# Tuning a nanobody against the hydrogenase expression protein HupH

The surface of HupH covered by this nanobody centres on a helix rich in small side chains, with charged residues around it and a hydrophobic patch to one side. The target comes from Pseudomonadota, and the sequence may represent just one domain. All structures and changes in binding here were predicted, not measured.

Target: MVKLRIISPHYTEESTEVEDLKTYIRLFKKDGLDISHTAIETGPASIECELDQALATPGTIREVARAANEGIDVAVVACFGDPGVAASREVVRIPVLGPGQTSMYVASLLGHKFSVVTVVETVRPLIENLARQAAIIDKLASIRVINIPVMELGADVAVLNDALAREAAAAVREDHADAIVLGCTGFLGSAEAVTAKLASQDIRVPVIDPLPATIAIARALSELGLTHGPHAYRCDPDKPTRGYDTLIDTLRR

Starting nanobody: QVQLQESGGGLVQAGGSLRLSCAASGSNKKIRFAGWYRQAPGKEREQVAGIMRFGFTEYADSVKGRFTISRDNDTVYLQMNSLKPEDTAVYYCAALFGDPEDWIWLKFYWGQGTQVTVSS

The two are predicted to dock like this:
Amino acid sequence: MVKLRIISPHYTEESTEVEDLKTYIRLFKKDGLDISHTAIETGPASIECELDQALATPGTIREVARAANEGIDVAVVACFGDPGVAASREVVRIPVLGPGQTSMYVASLLGHKFSVVTVVETVRPLIENLARQAAIIDKLASIRVINIPVMELGADVAVLNDALAREAAAAVREDHADAIVLGCTGFLGSAEAVTAKLASQDIRVPVIDPLPATIAIARALSELGLTHGPHAYRCDPDKPTRGYDTLIDTLRR
Amino acid sequence: QVQLQESGGGLVQAGGSLRLSCAASGSNKKIRFAGWYRQAPGKEREQVAGIMRFGFTEYADSVKGRFTISRDNDTVYLQMNSLKPEDTAVYYCAALFGDPEDWIWLKFYWGQGTQVTVSS
């Protein structure tokens, strides 16, 4: 039994994104996989810019540490920006994955070039920086935006899927993408509709739903007994820190 | 040879209901996405409803609250309630077949269509 924790790096639990995630967890039952979910207690309502990313990071690290303390086998941070993922690897020994890096690596296995379709322009620098940090920027054909804010994604699913398909088609036709990554975990459940809309236009490329793809890889790492290398992912546990007592207490057990 | 066969069309008075069915045959692959589309004379074909794996659905604005898409294994349904004369069209089902791990072999197929006529 692989115990997997999904961590929402925003405090809003009443959003359509979180409801879709909870629905997905209830419907996604497989032998040997036990999925649980939590959200950070303090931080932003949603992540759409660098400031939001920074504010989400301390709470995300805390929830990863809690997961490890509770005997969770692998943690997944449910945000394409991967907030706190690398830092969390320094404080736990379980695998910690984010859908941004993971889904882009998956895309790089499937296409010569891939494009990311995401929500709004202020997310673009986050995605570019993530691709550079993952050393896969050379396979990124483009980043396209649908101009629908994260908190509004659930208002009309048909409008969302049409916008995603429109930008995905443009990425293939104009930017030469061989694979599409849906660059927000708020797009959960849309990949197959987008794939069908592209197929109706004779466009046949993989469309990657980042969160399901990350869950699959996270499970594989745990089943293989693999985790992050301890030489780069470590931090001095005794270094003094001010103003983060709740976080530090959690890291100390 | 994959075939999609629509049934359940016909003539109905405004305010009435019809249930369309789409039976898939000739494939050992799973339906990844299924949709209902319609085309009125002189109009472009438009998607009216779609259903994804895991039960997520989408609807055109013009049919929200009146139409319901559902599926049972290899059969896809469209329940159409409170029908209006402007719903008159040929209705087509379409489906994308393939297992989740079978991205290269995904196939998108169209049905032959069934006429729905709503009299005023």

Numbering runs sequentially along each chain, without an antibody scheme. Initially, the binder's Phe33, Met52, Leu96 and Phe108 covered the target helix from Glu192 to Ser200, while CDR2 reached toward the target's Tyr24. Each mutant was compared with the template, the best design up to that point.

## F33E + L96V

Due to F33E + L96V, the predicted interaction was severely undermined. Phe33 in CDR1 and Leu96 in CDR3 had both rested on the target's Ala196, and the mutant had no reliable pose. A charge over alanines and a shorter neighbour probably suited this surface poorly.

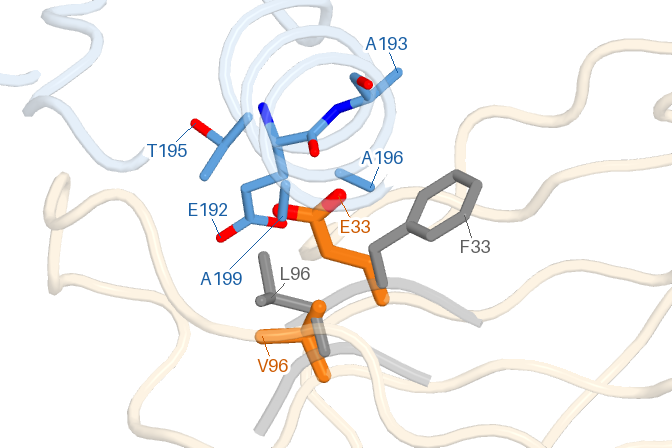
F33E + L96V laid onto the template's pose near target Glu192, Ala193, Thr195 and Ala196, with old side chains gray, new ones orange and target residues blue. Only one of the repeated predictions is pictured each time, with dashes for its possible hydrogen bonds; some don't hold up in repeat predictions, and the text doesn't count them.

## M52Q + R53K + L106K

Once M52Q + R53K + L106K was introduced, the nanobody became a much weaker predicted binder, with no dependable placement. In CDR2, Met52 had touched the target's Glu192 and Ala193, and Arg53 its Glu192. Glutamine made that cover more polar, while Lys106 in CDR3 may have repelled the target's Arg204.

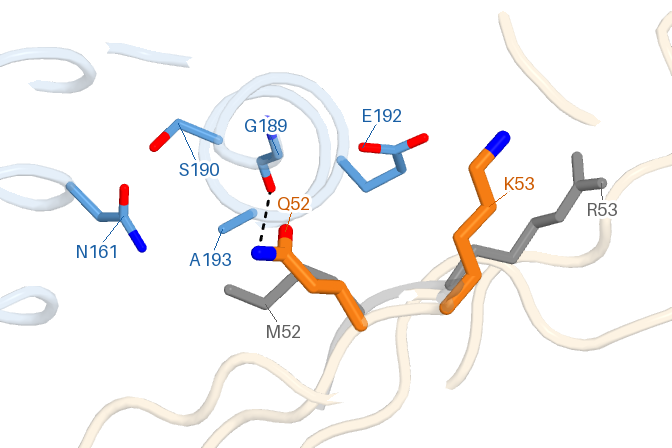
M52Q + R53K with target Asn161, Gly189, Glu192 and Ala193.

## F33Y + T57P + E58H

With F33Y + T57P + E58H, the mutant likely ranked far below the template as a binder. Its pose was uncertain. Tyrosine kept the ring at 33, but histidine removed the charge with which CDR2's Glu58 had paired with the target's Lys197. Proline could also have distorted CDR2, where Thr57 had only grazed the target's Val157.

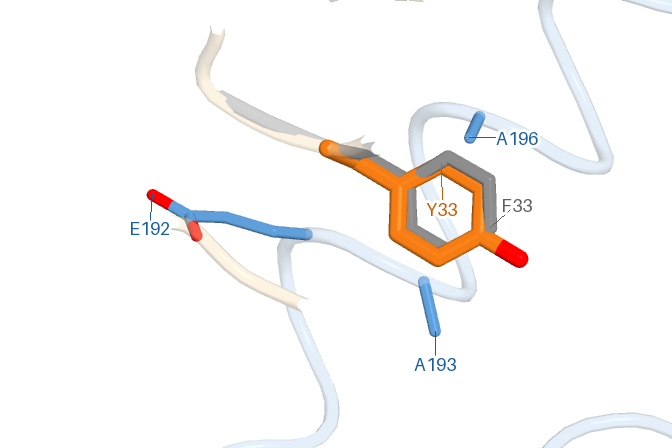
F33Y laid onto the template's pose beside target Glu192, Ala193 and Ala196.

## L106E

Due to L106E, the modelled interaction was weakened, and no convincing pose emerged. Leu106 had hydrogen bonded to the target's Arg204 through its backbone, which glutamate could also do while adding a complementary charge. The contacts therefore did not explain the loss.

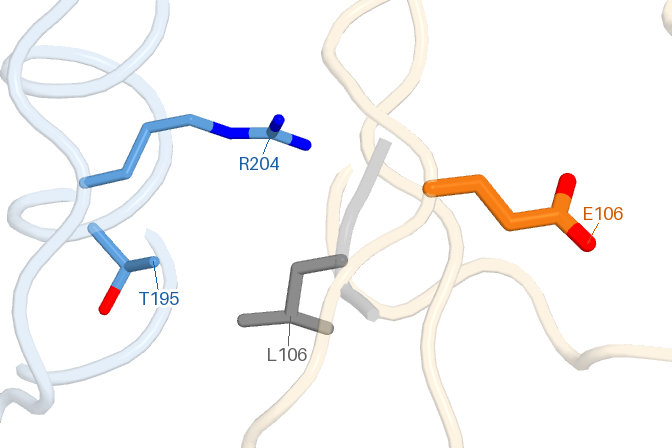
L106E laid onto the template's pose near target Thr195 and Arg204.

## F54V + F108W

Once F54V + F108W was in place, predicted binding became weaker and the pose unclear. Phe54 in CDR2 had leaned on the target's Tyr24, and Phe108 on its Ala196, Ala199 and Ser200. Valine offered less reach, and tryptophan may have crowded the helix.

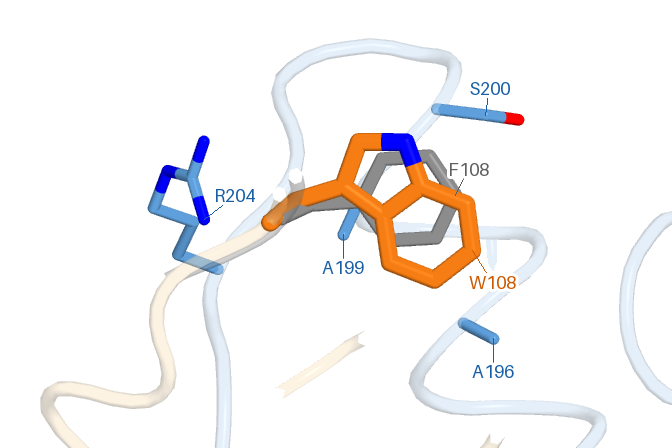
F108W with target Ala196, Ala199, Ser200 and Arg204.

## Y59W + L96D + F108I

With Y59W + L96D + F108I, the mutant was expected to bind far less well than the template, and it could not be placed reliably. Tyr59 in CDR2 had merely brushed the target's Ala158. The likelier trouble lay over the target's Ala196, where a leucine became charged and a flat ring disappeared.

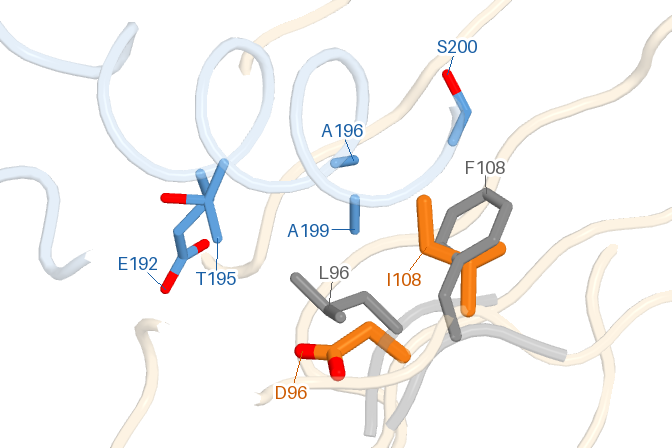
L96D + F108I laid onto the template's pose near target Thr195, Ala196, Ala199 and Ser200.

## F54W + K107D

Due to F54W + K107D, the predicted interaction was reinforced, and this mutant became the template. Where Phe54 had met only the target's Tyr24, the broader tryptophan also reached Leu27, Phe28 and Gly189. Elsewhere, the binder's Trp110 gained contact with the target's Ser200, and Met52 slipped off Glu192.

Position 107 in CDR3 made no lasting contact before or after. Wider hydrophobic coverage was a plausible explanation, though the charge reversal could have contributed.

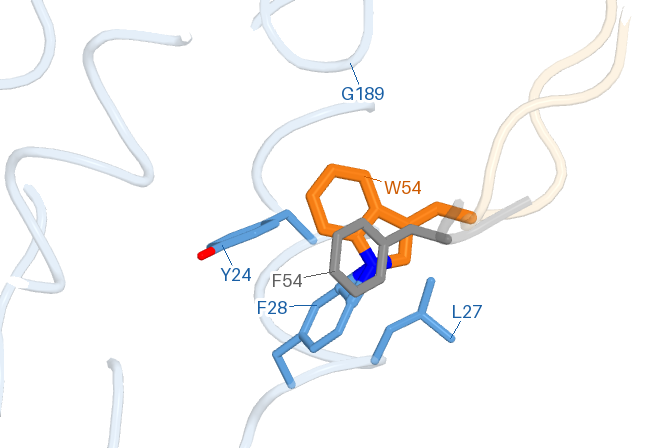
F54W with target Tyr24, Leu27, Phe28 and Gly189.

## R53K + L96R + F108T

Once R53K + L96R + F108T was introduced, the nanobody became a far weaker predicted binder with an unresolved pose. Lysine kept the charge Arg53 had used to pair with the target's Glu192. Replacing Leu96 and Phe108 with polar residues, however, probably stripped the helix of hydrophobic cover.

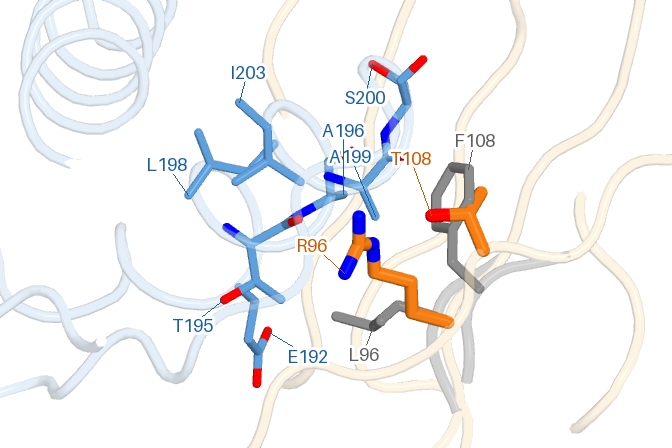
L96R + F108T laid onto the template's pose near target Thr195, Ala196, Ala199 and Ser200.

## R32N + W54V + E58D

With R32N + W54V + E58D, the mutant likely fell far below the template as a binder, and no trustworthy pose remained. Asparagine could not replace the salt bridge from CDR1's Arg32 to the target's Glu192, and valine shrank the side chain facing Tyr24. Aspartate may have been too short for Glu58's target partners, Asn161 and Lys197.

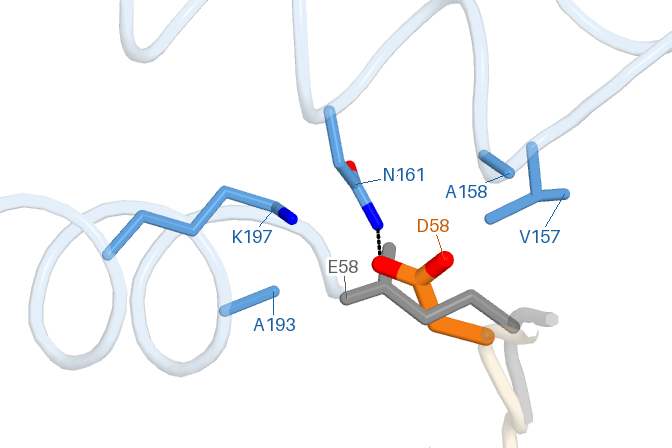
E58D with target Ala158, Asn161 and Lys197.

## F33L + W54Y + L106D

Due to F33L + W54Y + L106D, the computed interaction was badly undermined, leaving the placement uncertain. The mutant lost the ring over the target's Ala193 and Ala196, carried a smaller one toward Tyr24, and put an acid where Leu106 had by now packed against Arg204. Any of these could have mattered.

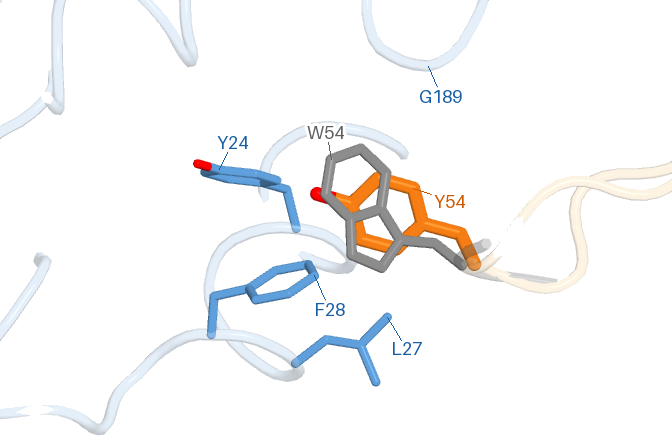
W54Y laid onto the template's pose near target Tyr24, Leu27, Phe28 and Gly189.

## F33L + I104Y

Once F33L + I104Y was made, predicted binding became much weaker, without a dependable pose. Leucine may have covered the target's alanines less well than flat Phe33. Alternatively, tyrosine may have been too bulky where CDR3's Ile104 had touched the target's Leu110.

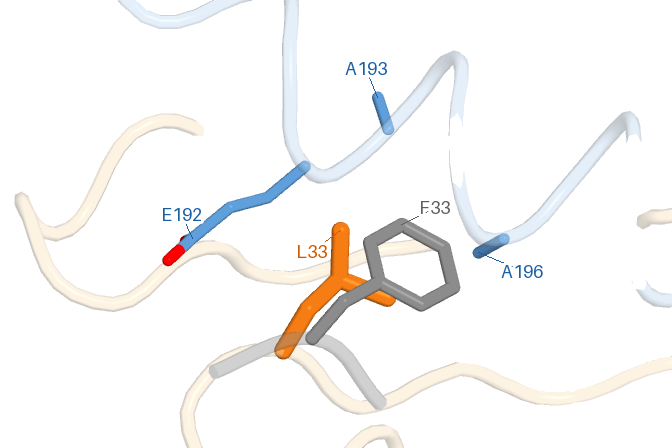
F33L with target Glu192, Ala193 and Ala196.

## F33Y

With F33Y alone, the mutant likely ranked far above the template as a binder, and it took over that role. Tyr33 packed on the same target residues as phenylalanine, Glu192, Ala193 and Ala196, while the binder's Glu58 gained packing against the target's Asn161. The hydroxyl formed no identified hydrogen bond, so the contacts left the size of the gain unexplained.

The earlier loss with F33Y + T57P + E58H now pointed toward the CDR2 substitutions, although the template had changed in between.

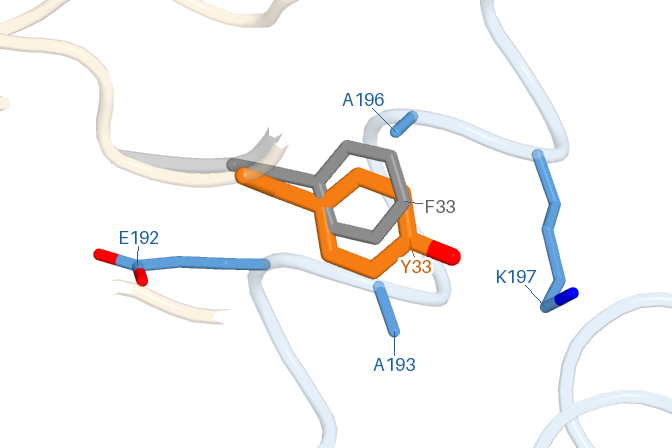
F33Y with target Glu192, Ala193, Ala196 and Lys197.

## R53S + F56I + W103G

Due to R53S + F56I + W103G, the modelled interaction was strengthened, giving a new template. Arg53 had touched the target's Phe28 and formed a salt bridge with Glu192; serine instead hydrogen bonded to Glu192 through both backbone and side chain. Ile56 in CDR2 found a hydrophobic partner in the target's Val157, whereas Phe56 had no steady contact in the preceding template. Position 103 in CDR3 had none either way.

The binder's Glu101 also reached the target's Lys30. Against these gains, Arg32 and Glu58 lost some packing, and Glu58 sat near the target's like-charged Asp162. Smaller side chains may have let CDR2 settle better, but no substitution was tested alone.

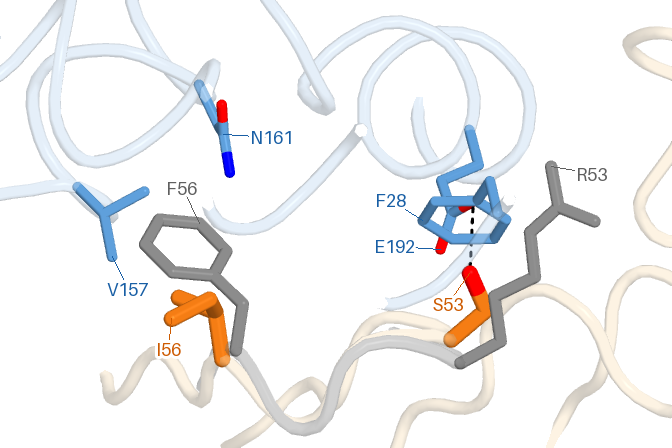
R53S + F56I with target Phe28, Val157, Asn161 and Glu192.

## W54S + E101D

Once W54S + E101D was introduced, the nanobody was predicted to bind neither more tightly nor more weakly, so the template stayed. Serine gave up all of Trp54's packing, which by then included the target's Asp20, Thr23 and Leu188. Asp101 in CDR3 kept the contact with the target's Lys30 and added a salt bridge. Either that compensated, or Trp54 mattered less than its broad footprint suggested.

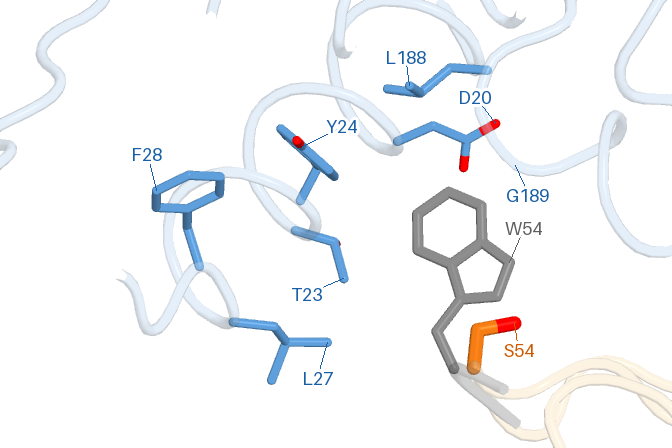
W54S with target Asp20, Thr23, Tyr24, Leu27, Phe28, Leu188 and Gly189.

## What the predictions favor on HupH

The best design carried F33Y + R53S + F54W + F56I + W103G + K107D. It had a confidently modelled interface and was predicted to bind far better than the starting nanobody.

Final nanobody: QVQLQESGGGLVQAGGSLRLSCAASGSNKKIRYAGWYRQAPGKEREQVAGIMSWGITEYADSVKGRFTISRDNDTVYLQMNSLKPEDTAVYYCAALFGDPEDGIWLDFYWGQGTQVTVSS

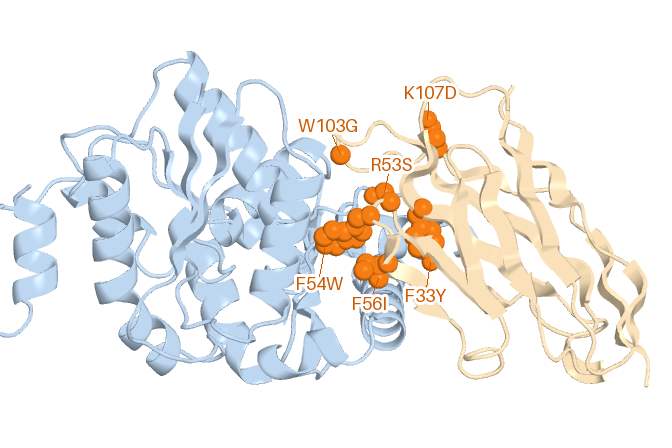
The final complex, with HupH pale blue, the nanobody pale orange and side chains differing from the start as orange spheres.

The predictions favored hydrophobic cover over the target helix around Ala193 and Ala196. Tyrosine at binder position 33 had the clearest support, accompanied by Met52, Leu96 and Phe108. Every mutant that replaced one of those companions fared worse, though always alongside other substitutions.

Around that core, the favored design met the target's Glu192 with Arg32 and Ser53, its Asn161 and Lys197 with Glu58, and its Val157 with Ile56. Trp54 covered the target's Tyr24 patch, but appeared dispensable when Asp101 paired with Lys30.

The predictions argued against charges at binder positions 33 and 96 and against replacing Glu58, on evidence from combined substitutions only. They also disfavored charge at 106, where glutamate alone weakened predicted binding despite the target's nearby Arg204.